A proline sits in a loop of the chemotaxis protein CheX from Cereibacter changlensis, between an exposed strand and a helix. Together these form the site for a nanobody binder. Every structure and change in binding here is computed, with nothing measured at the bench.

Target: MTGANILSLPLRLDHEGTRIVQEALRGLRGKALRVDAGKTTFLGALGLQVLLAAAEQWRSEGQGFAVTPCSPAFADDLLRLGAELSDLNEDQP

Starting binder: QVQLQESGGGLVQAGGSLRLSCAASGSISSAKYAGWYRQAPGKQREFVAISYGDVTAYAGSVKGRFTISRDNAKNTVYLQMNSLEPEDTAVYYCNVKKGDTKYWGQGTQVTVSA

Computed backbone of the complex, before any changes:
Amino acid sequence: MTGANILSLPLRLDHEGTRIVQEALRGLRGKALRVDAGKTTFLGALGLQVLLAAAEQWRSEGQGFAVTPCSPAFADDLLRLGAELSDLNEDQP
Amino acid sequence: QVQLQESGGGLVQAGGSLRLSCAASGSISSAKYAGWYRQAPGKQREFVAISYGDVTAYAGSVKGRFTISRDNAKNTVYLQMNSLEPEDTAVYYCNVKKGDTKYWGQGTQVTVSA
């Protein structure tokens, strides 16, 4: 993904962290995006919903979207919330 | 109500560094959003970096070379630019968002010679 923008998630995707990320995502539309969750230590349900919606939005615009790297805590929280990384990084075909 | 003034641009050889400053005329401590954009001749203005709370984003072409930061006590947003390339040549604009209003500076020229 040459030329992709890179968004570094906050340490905590709690209510406040999610609100900030949602606003940042609005400003980053129109170009492929790599979301770096390597430092994130907590993923809340609303945060997951915002990321899932963003993945769908980028896909609907024909733009690449990937969450990588992921911290162990982020991955554990995905599983706790009943999701998989492939839900965020879904292949189109 | 907020006026922004960029500085720190100039001519630099490839591989060099510059630090851009964006001084605000009023307090920006309540303004969580700050950003840098650039426009090269004949091109559309493009995203470079944003800082929104403890969230950051960068254009892929500058990630690892450029760093956005801010000093609320000095009402200043910075862009540290390392390992500059001729393709970084552009007018650099800062912005902040206070409330629902985005404020823009007038820009500072950065020229990177081979």
């Amino acid at each position: 993904m040459t030329g992709a923008n890179i968004l570094s998630l906050p340490l905590r995707l709690d209510h406040e962290g999610t609100r900030i990320v949602q606003e940042a995502l609005r400003g980053l539309r129109g170009k492929a995006l790599r979301v770096d969750a390597g430092k994130t230590t907590f993923l809340g349900a609303l945060g997951l919903q915002v990321l899932l919606a963003a993945a769908e939005q980028w896909r609907s615009e024909g733009q690449g979207f990937a969450v990588t790297p992921c911290s162990p805590a982020f991955a554990d929280d995905l599983l706790r919330l009943g999701a998989e990384l492939s839900d965020l990084n879904e292949d189109q075909p | 109500q907020v006026q922004l003034q960029e500085s720190g641009g100039g001519l630099v050889q490839a591989g060099g560094s510059l630090r851009l400053s964006c001084a605000a005329s009023g307090s920006i401590s309540s303004a969580k959003y700050a950003g840098w954009y650039r426009q090269a001749p004949g091109k559309q203005r493009e995203f470079v970096a944003i800082s929104y709370g403890d969230v950051t984003a960068y254009a892929g072409s500058v990630k690892g070379r450029f760093t956005i930061s801010r000093d609320n006590a000095k009402n200043t947003v910075y862009l540290q630019m390392n390992s500059l390339e001729p393709e970084d040549t552009a007018v650099y604009y800062c912005n902040v968002k206070k409330g629902d209003t985005k404020y823009w500076g007038q820009g500072t020229q950065v020229t990177v010679s081979a």

Residues are numbered sequentially along each chain, not by an antibody scheme. Each mutant is made from the running best and compared with it, beginning with the starting binder.

## Mutant 1

Binder A57, in CDR2, rests against target L7 and L28. Does A57G help or harm binding?

Prediction: It harms binding severely, and no reliable pose emerges. Glycine probably gives up a useful hydrophobic contact and loosens the backbone.

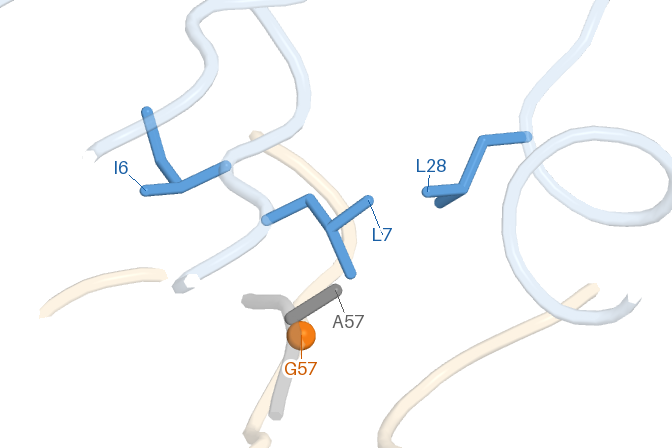
A57G near target I6, L7 and L28, with the old side chain gray, the new orange and target residues blue, as in all close-ups. These views use one predicted model apiece and draw its polar contacts as dashes; the text goes by what most predictions agree on, which may be fewer bonds.

## Mutant 2

Binder A34, in CDR1, has no lasting contact with the target. How does A34L affect complex formation?

Prediction: Complex formation is essentially unaffected. Leucine does not engage the target either, and the starting binder stays the running best.

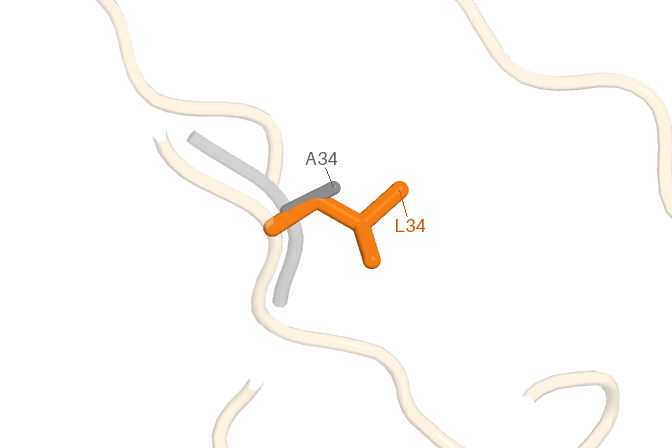
A34L, with no target residue near enough to draw.

## Mutant 3

Binder S29, also in CDR1, lies outside the interface. What does S29A do to binding?

Prediction: Binding holds steady. Alanine also stays clear of the target, so the hydroxyl seems dispensable.

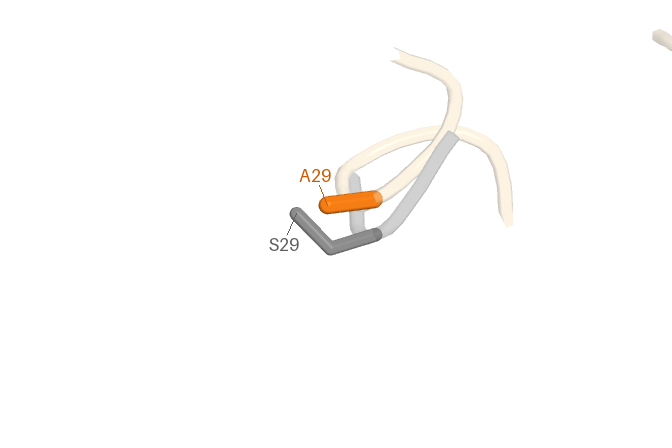
S29A, with no target residue within drawing range.

## Mutant 4

Binder Y52, in CDR2, lies across I20, E23 and A24 of the target helix. Is Y52N bad news for binding?

Prediction: Yes, binding suffers. The pose shifts, and asparagine reaches only I20. A short, polar side chain probably covers this largely nonpolar patch poorly.

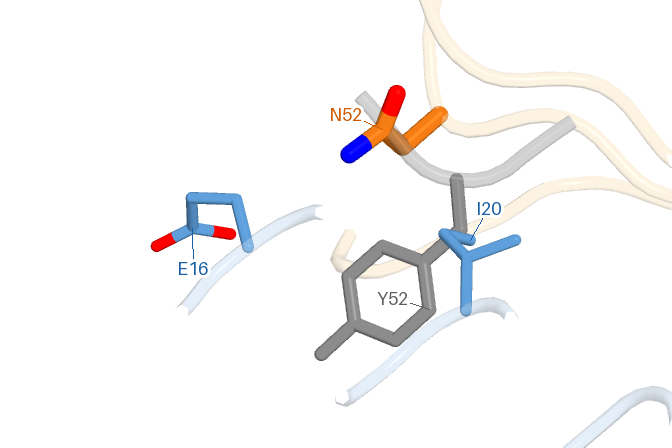
Y52N near target E16 and I20, with the old binder laid onto the new pose.

## Mutant 5

Binder D54 grazes target P10 and L11, and binder V55 nestles against target L7, P10 and I20. The binder's A57 meets target L7 and L28, while its K97, in CDR3, forms a salt bridge with target E23. Could D54I, V55M, A57M and K97M together cost the binder some grip?

Prediction: Yes, the grip loosens drastically, leaving no dependable pose. Crowding or the loss of charges could be responsible, but no substitution can be singled out.

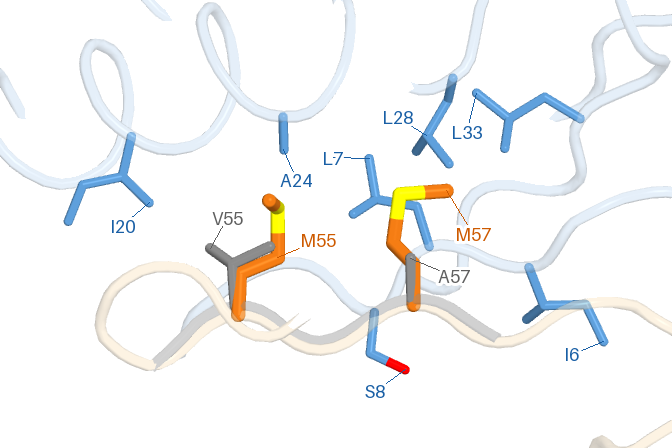
V55M and A57M laid onto the earlier pose, near target L7, I20, A24 and L28.

## Mutant 6

Binder Y58 hydrogen-bonds to target I6, backbone to backbone. The binder's Y52 covers the target helix, its D54 skims the loop, and its A57 faces target L7 and L28. Do Y52K, D54K, A57Y and Y58F together help or harm?

Prediction: They harm binding greatly, and the complex has no convincing arrangement. The added positive charge or the ring at 57 may fit badly, though their effects cannot be separated.

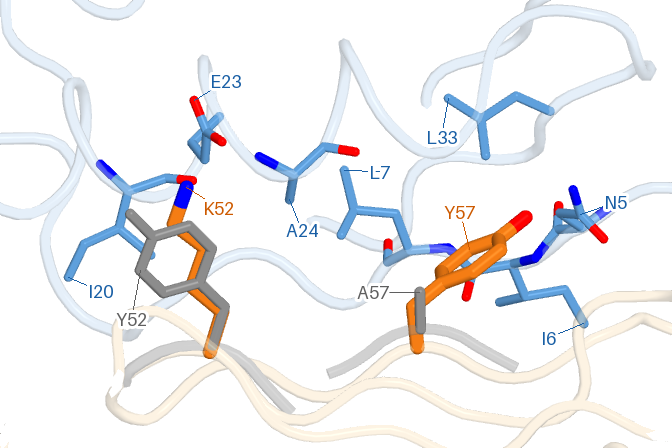
A57Y and Y52K laid onto the earlier pose, near target L7, I20, E23 and A24.

## Mutant 7

The backbone of binder T56 hydrogen-bonds to that of target S8. How does T56P affect complex formation?

Prediction: Complex formation is strongly disfavoured, with no trustworthy pose. Proline lacks an amide hydrogen and restricts the backbone, which likely disrupts pairing with the target strand.

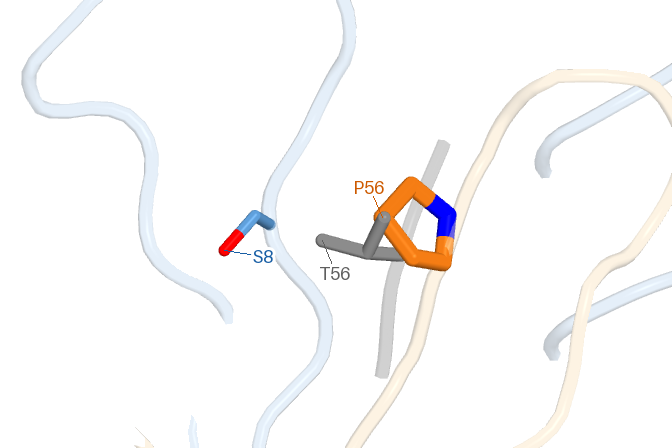
T56P beside target S8.

## Mutant 8

The binder's D54 brushes target P10 and L11, its V55 contacts L7, P10 and I20, its T56 pairs with S8, and its A59 skims A4 and N5. What do D54E, V55I, T56L and A59F do to binding?

Prediction: They weaken it sharply, and no pose is reliable. Every side chain grows, so crowding is plausible, but its source is unresolved.

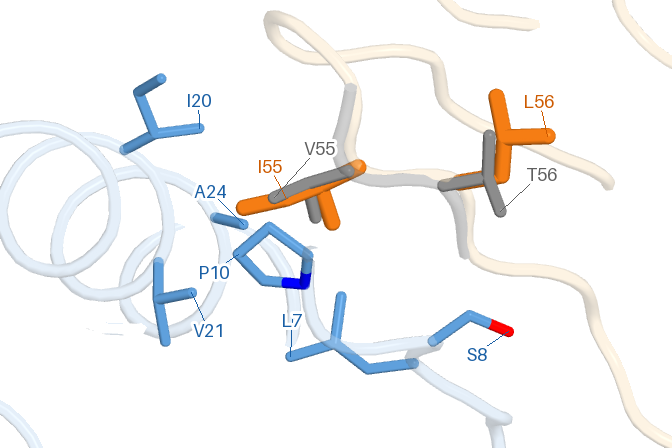
V55I and T56L near target L7, S8, P10 and I20.

## Mutant 9

Binder Y33, in CDR1, has no stable target contact. The binder's Y52 covers target I20, E23 and A24, its Y58 pairs with I6, and its K97 bridges to E23. Are Y33K, Y52M, Y58R and K97R together bad news?

Prediction: No, binding improves, and this becomes the running best. Binder M52, R58 and R97 keep their predecessors' contacts, although R58 sits near the like-charged target R34. Binder K33 stays off the target.

Elsewhere, binder D54 gains a hydrogen bond to the target L11 backbone, and binder G60 switches its backbone bond from target A4 to N5. Binder K32 loses a salt bridge to target E16, and binder F47 leaves target N5. This reseating may explain the gain, but credit belongs to the whole set.

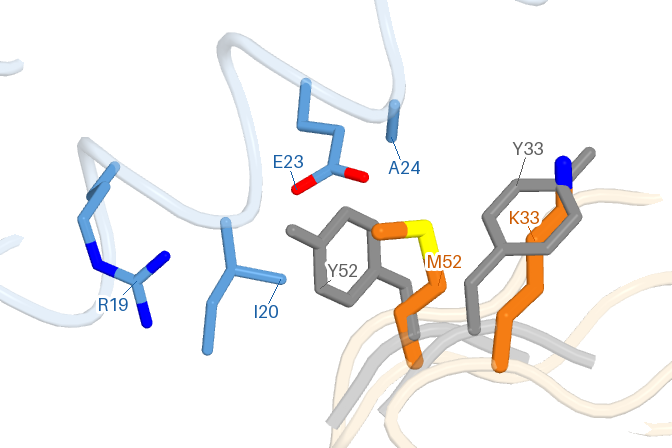
Y52M and Y33K, with target R19, I20, E23 and A24.

## Mutant 10

Binder V55 now sits against target P10 and I20. Could V55I cost the binder some grip?

Prediction: Yes, a great deal, and no credible pose remains. Isoleucine is only one carbon larger, which suggests a very tight space.

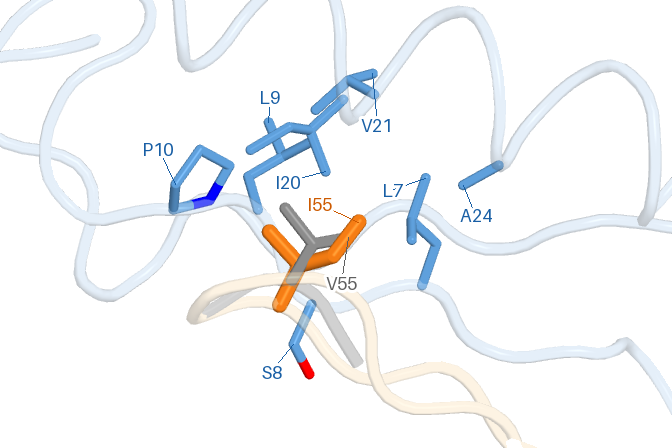
V55I amid target L7, P10, I20 and V21.

## Mutant 11

Does V55K, replacing that same binder valine between target P10 and I20, help or harm?

Prediction: It harms binding badly, with no settled pose. Lysine probably overfills the space and puts a charge among nonpolar neighbours.

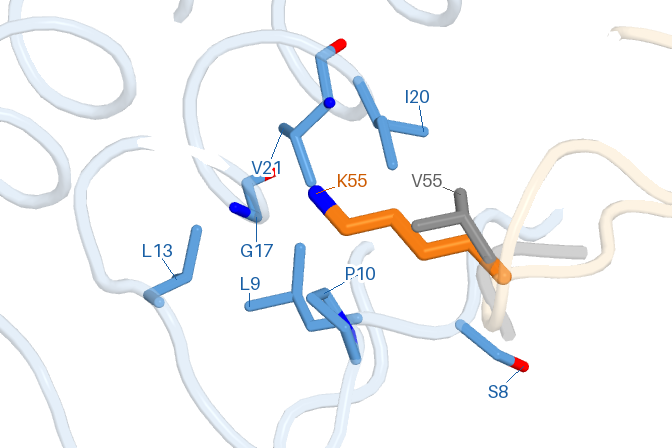
V55K laid onto the earlier pose, near target P10, L13, I20 and V21.

## Mutant 12

Binder D54 touches target P10 and hydrogen-bonds to the target L11 backbone, while its own backbone bonds to target K39. The binder's T56 pairs with target S8, its A59 grazes N5, and its R97 bridges to E23. How do D54E, T56R, A59G and R97Q affect complex formation?

Prediction: It is heavily disfavoured, and no pose can be trusted. Losing the salt bridge or loosening the backbone at 59 may contribute, but neither is isolated.

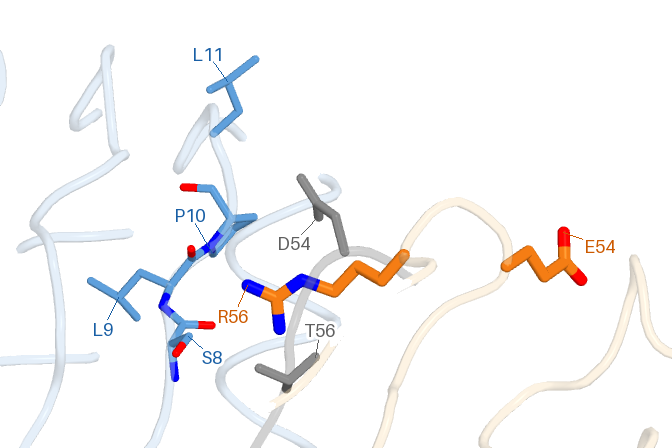
D54E and T56R laid onto the earlier pose, near target S8, L9, P10 and L11.

## Mutant 13

Binder D54 engages target P10, L11 and K39. What does D54A do to binding?

Prediction: It weakens binding greatly. Alanine still touches P10, but the hydrogen bonds to L11 and K39 vanish. Binder F47 and G60 regain contact with target N5 and A4, respectively, without compensating. The carboxylate likely anchors the binder to the loop's backbone.

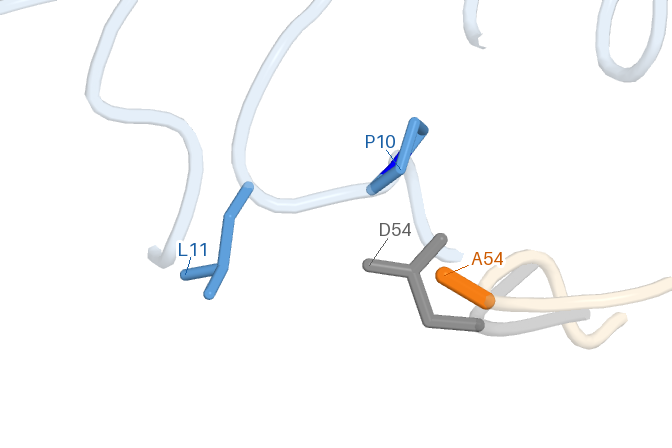
D54A beside target P10 and L11.

## Mutant 14

The binder's D54 holds the target loop, its V55 meets target P10 and I20, its T56 pairs with S8, and its A59 brushes N5. Are D54W, V55F, T56Y and A59H together bad news?

Prediction: Yes, binding suffers severely, with no convincing pose. Removing the carboxylate and enlarging position 55 are both plausible causes, given the single mutants.

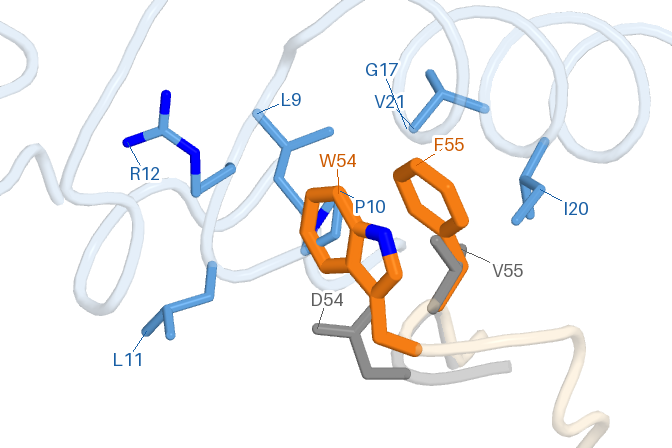
V55F and D54W laid onto the earlier pose, near target P10, L11, R12 and I20.

## Mutant 15

Binder A34 still has no lasting target contact. Could A34L, in the current background, cost the binder some grip?

Prediction: No, the grip tightens, giving a new running best. Leucine does not engage the target, so contacts do not explain the gain. Its neutral result in the starting binder suggests a dependence on the surrounding sequence.

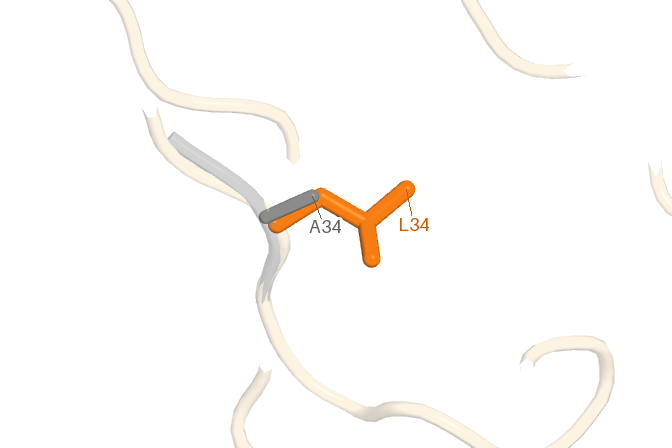
A34L, with no target residue close enough to show.

## Mutant 16

The binder's M52 covers target I20, E23 and A24, and its A57 meets L7 and L28. Its T56 and R58 pair with target S8 and I6. Do M52W, T56Y, A57L and R58K together help or harm?

Prediction: They harm binding greatly, leaving no reliable pose. The combined bulk may obstruct strand pairing, though no individual cause is established.

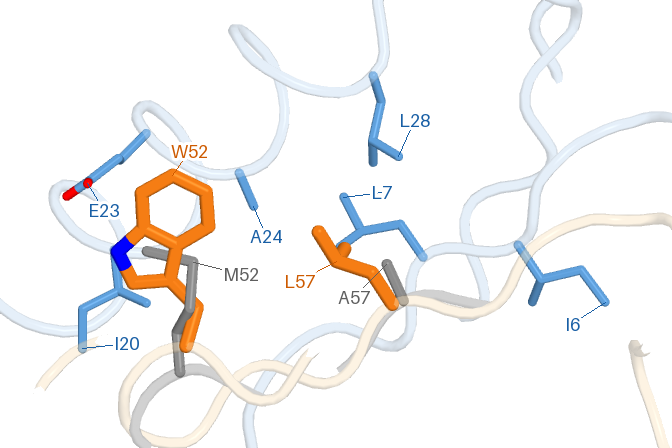
M52W and A57L laid onto the earlier pose, near target L7, I20, A24 and L28.

## Mutant 17

Binder D54 touches target P10 and hydrogen-bonds to the L11 backbone. How does D54E alone affect complex formation?

Prediction: It is essentially unaffected, so D54 stays. Glutamate makes the same contacts, suggesting that the carboxylate matters more than its exact reach.

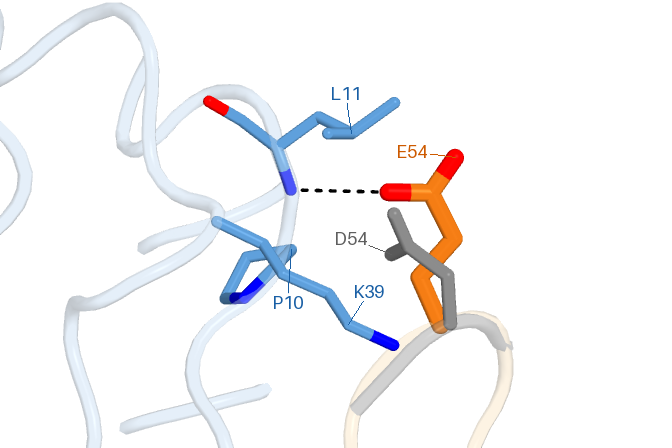
D54E near target P10, L11 and K39.

## Mutant 18

Binder A57 rests against target L7 and L28. What does A57I do to binding?

Prediction: It strengthens binding and joins the running best. Isoleucine keeps those contacts and adds target A24, probably filling space between strand and helix. Its branched shape also suits a strand. Other large residues here appeared only in combinations, so their own fit is unknown.

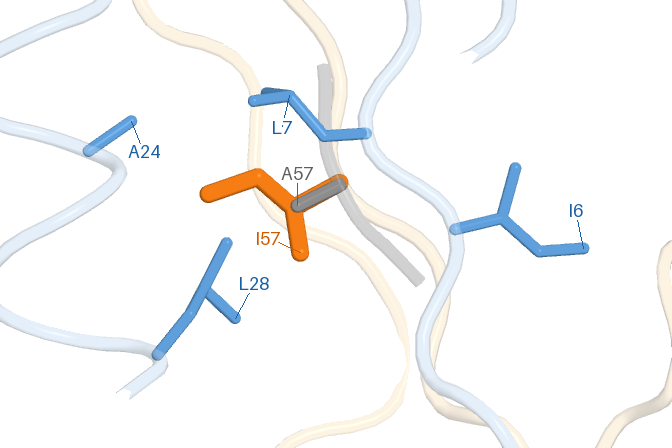
A57I among target I6, L7, A24 and L28.

## Mutant 19

Binder T56 pairs with the target S8 backbone. Is T56M bad news for binding?

Prediction: No, it is neutral news, and T56 stays. Methionine preserves the hydrogen bond, which suggests that this position works mainly through its backbone.

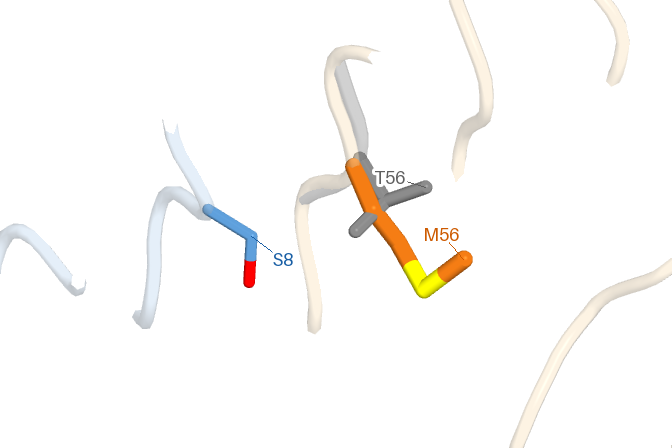
T56M beside target S8.

## What the target wants

The overall best is mutant 18, carrying Y33K, A34L, Y52M, A57I, Y58R and K97R. It has a confidently modelled interface and is predicted to bind far better than the starting binder.

Final binder: QVQLQESGGGLVQAGGSLRLSCAASGSISSAKKLGWYRQAPGKQREFVAISMGDVTIRAGSVKGRFTISRDNAKNTVYLQMNSLEPEDTAVYYCNVRKGDTKYWGQGTQVTVSA

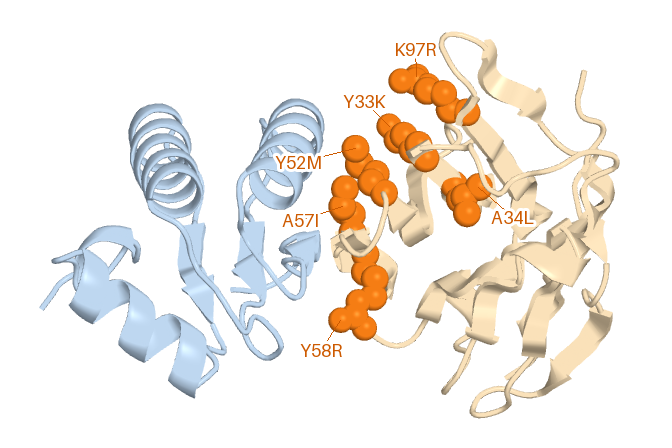
The final complex, with the target pale blue, the binder pale orange and side chains that differ from the start as orange spheres.

The predictions favor a CDR2 that pairs with the target strand, with the backbones of binder positions 56 and 58 bonding to target S8 and I6. Binder framework residues F47 and G60 add contact at target N5. Position 56 accepts threonine or methionine.

Among binder side chains, they favor isoleucine at 57 against target L7, A24 and L28, and valine at 55 between target P10 and I20. Position 54 prefers aspartate or glutamate for the target L11 backbone. At 52, a sizeable, mostly nonpolar residue such as methionine or tyrosine covers target I20, E23 and A24. Leucine at 34 helps in the later background without touching the target, while the salt bridge from binder 97 is not among the final contacts.

The predictions argue against asparagine at 52, alanine at 54, isoleucine or lysine at 55, proline at 56 and glycine at 57, and against enlarging several neighbouring CDR2 side chains at once.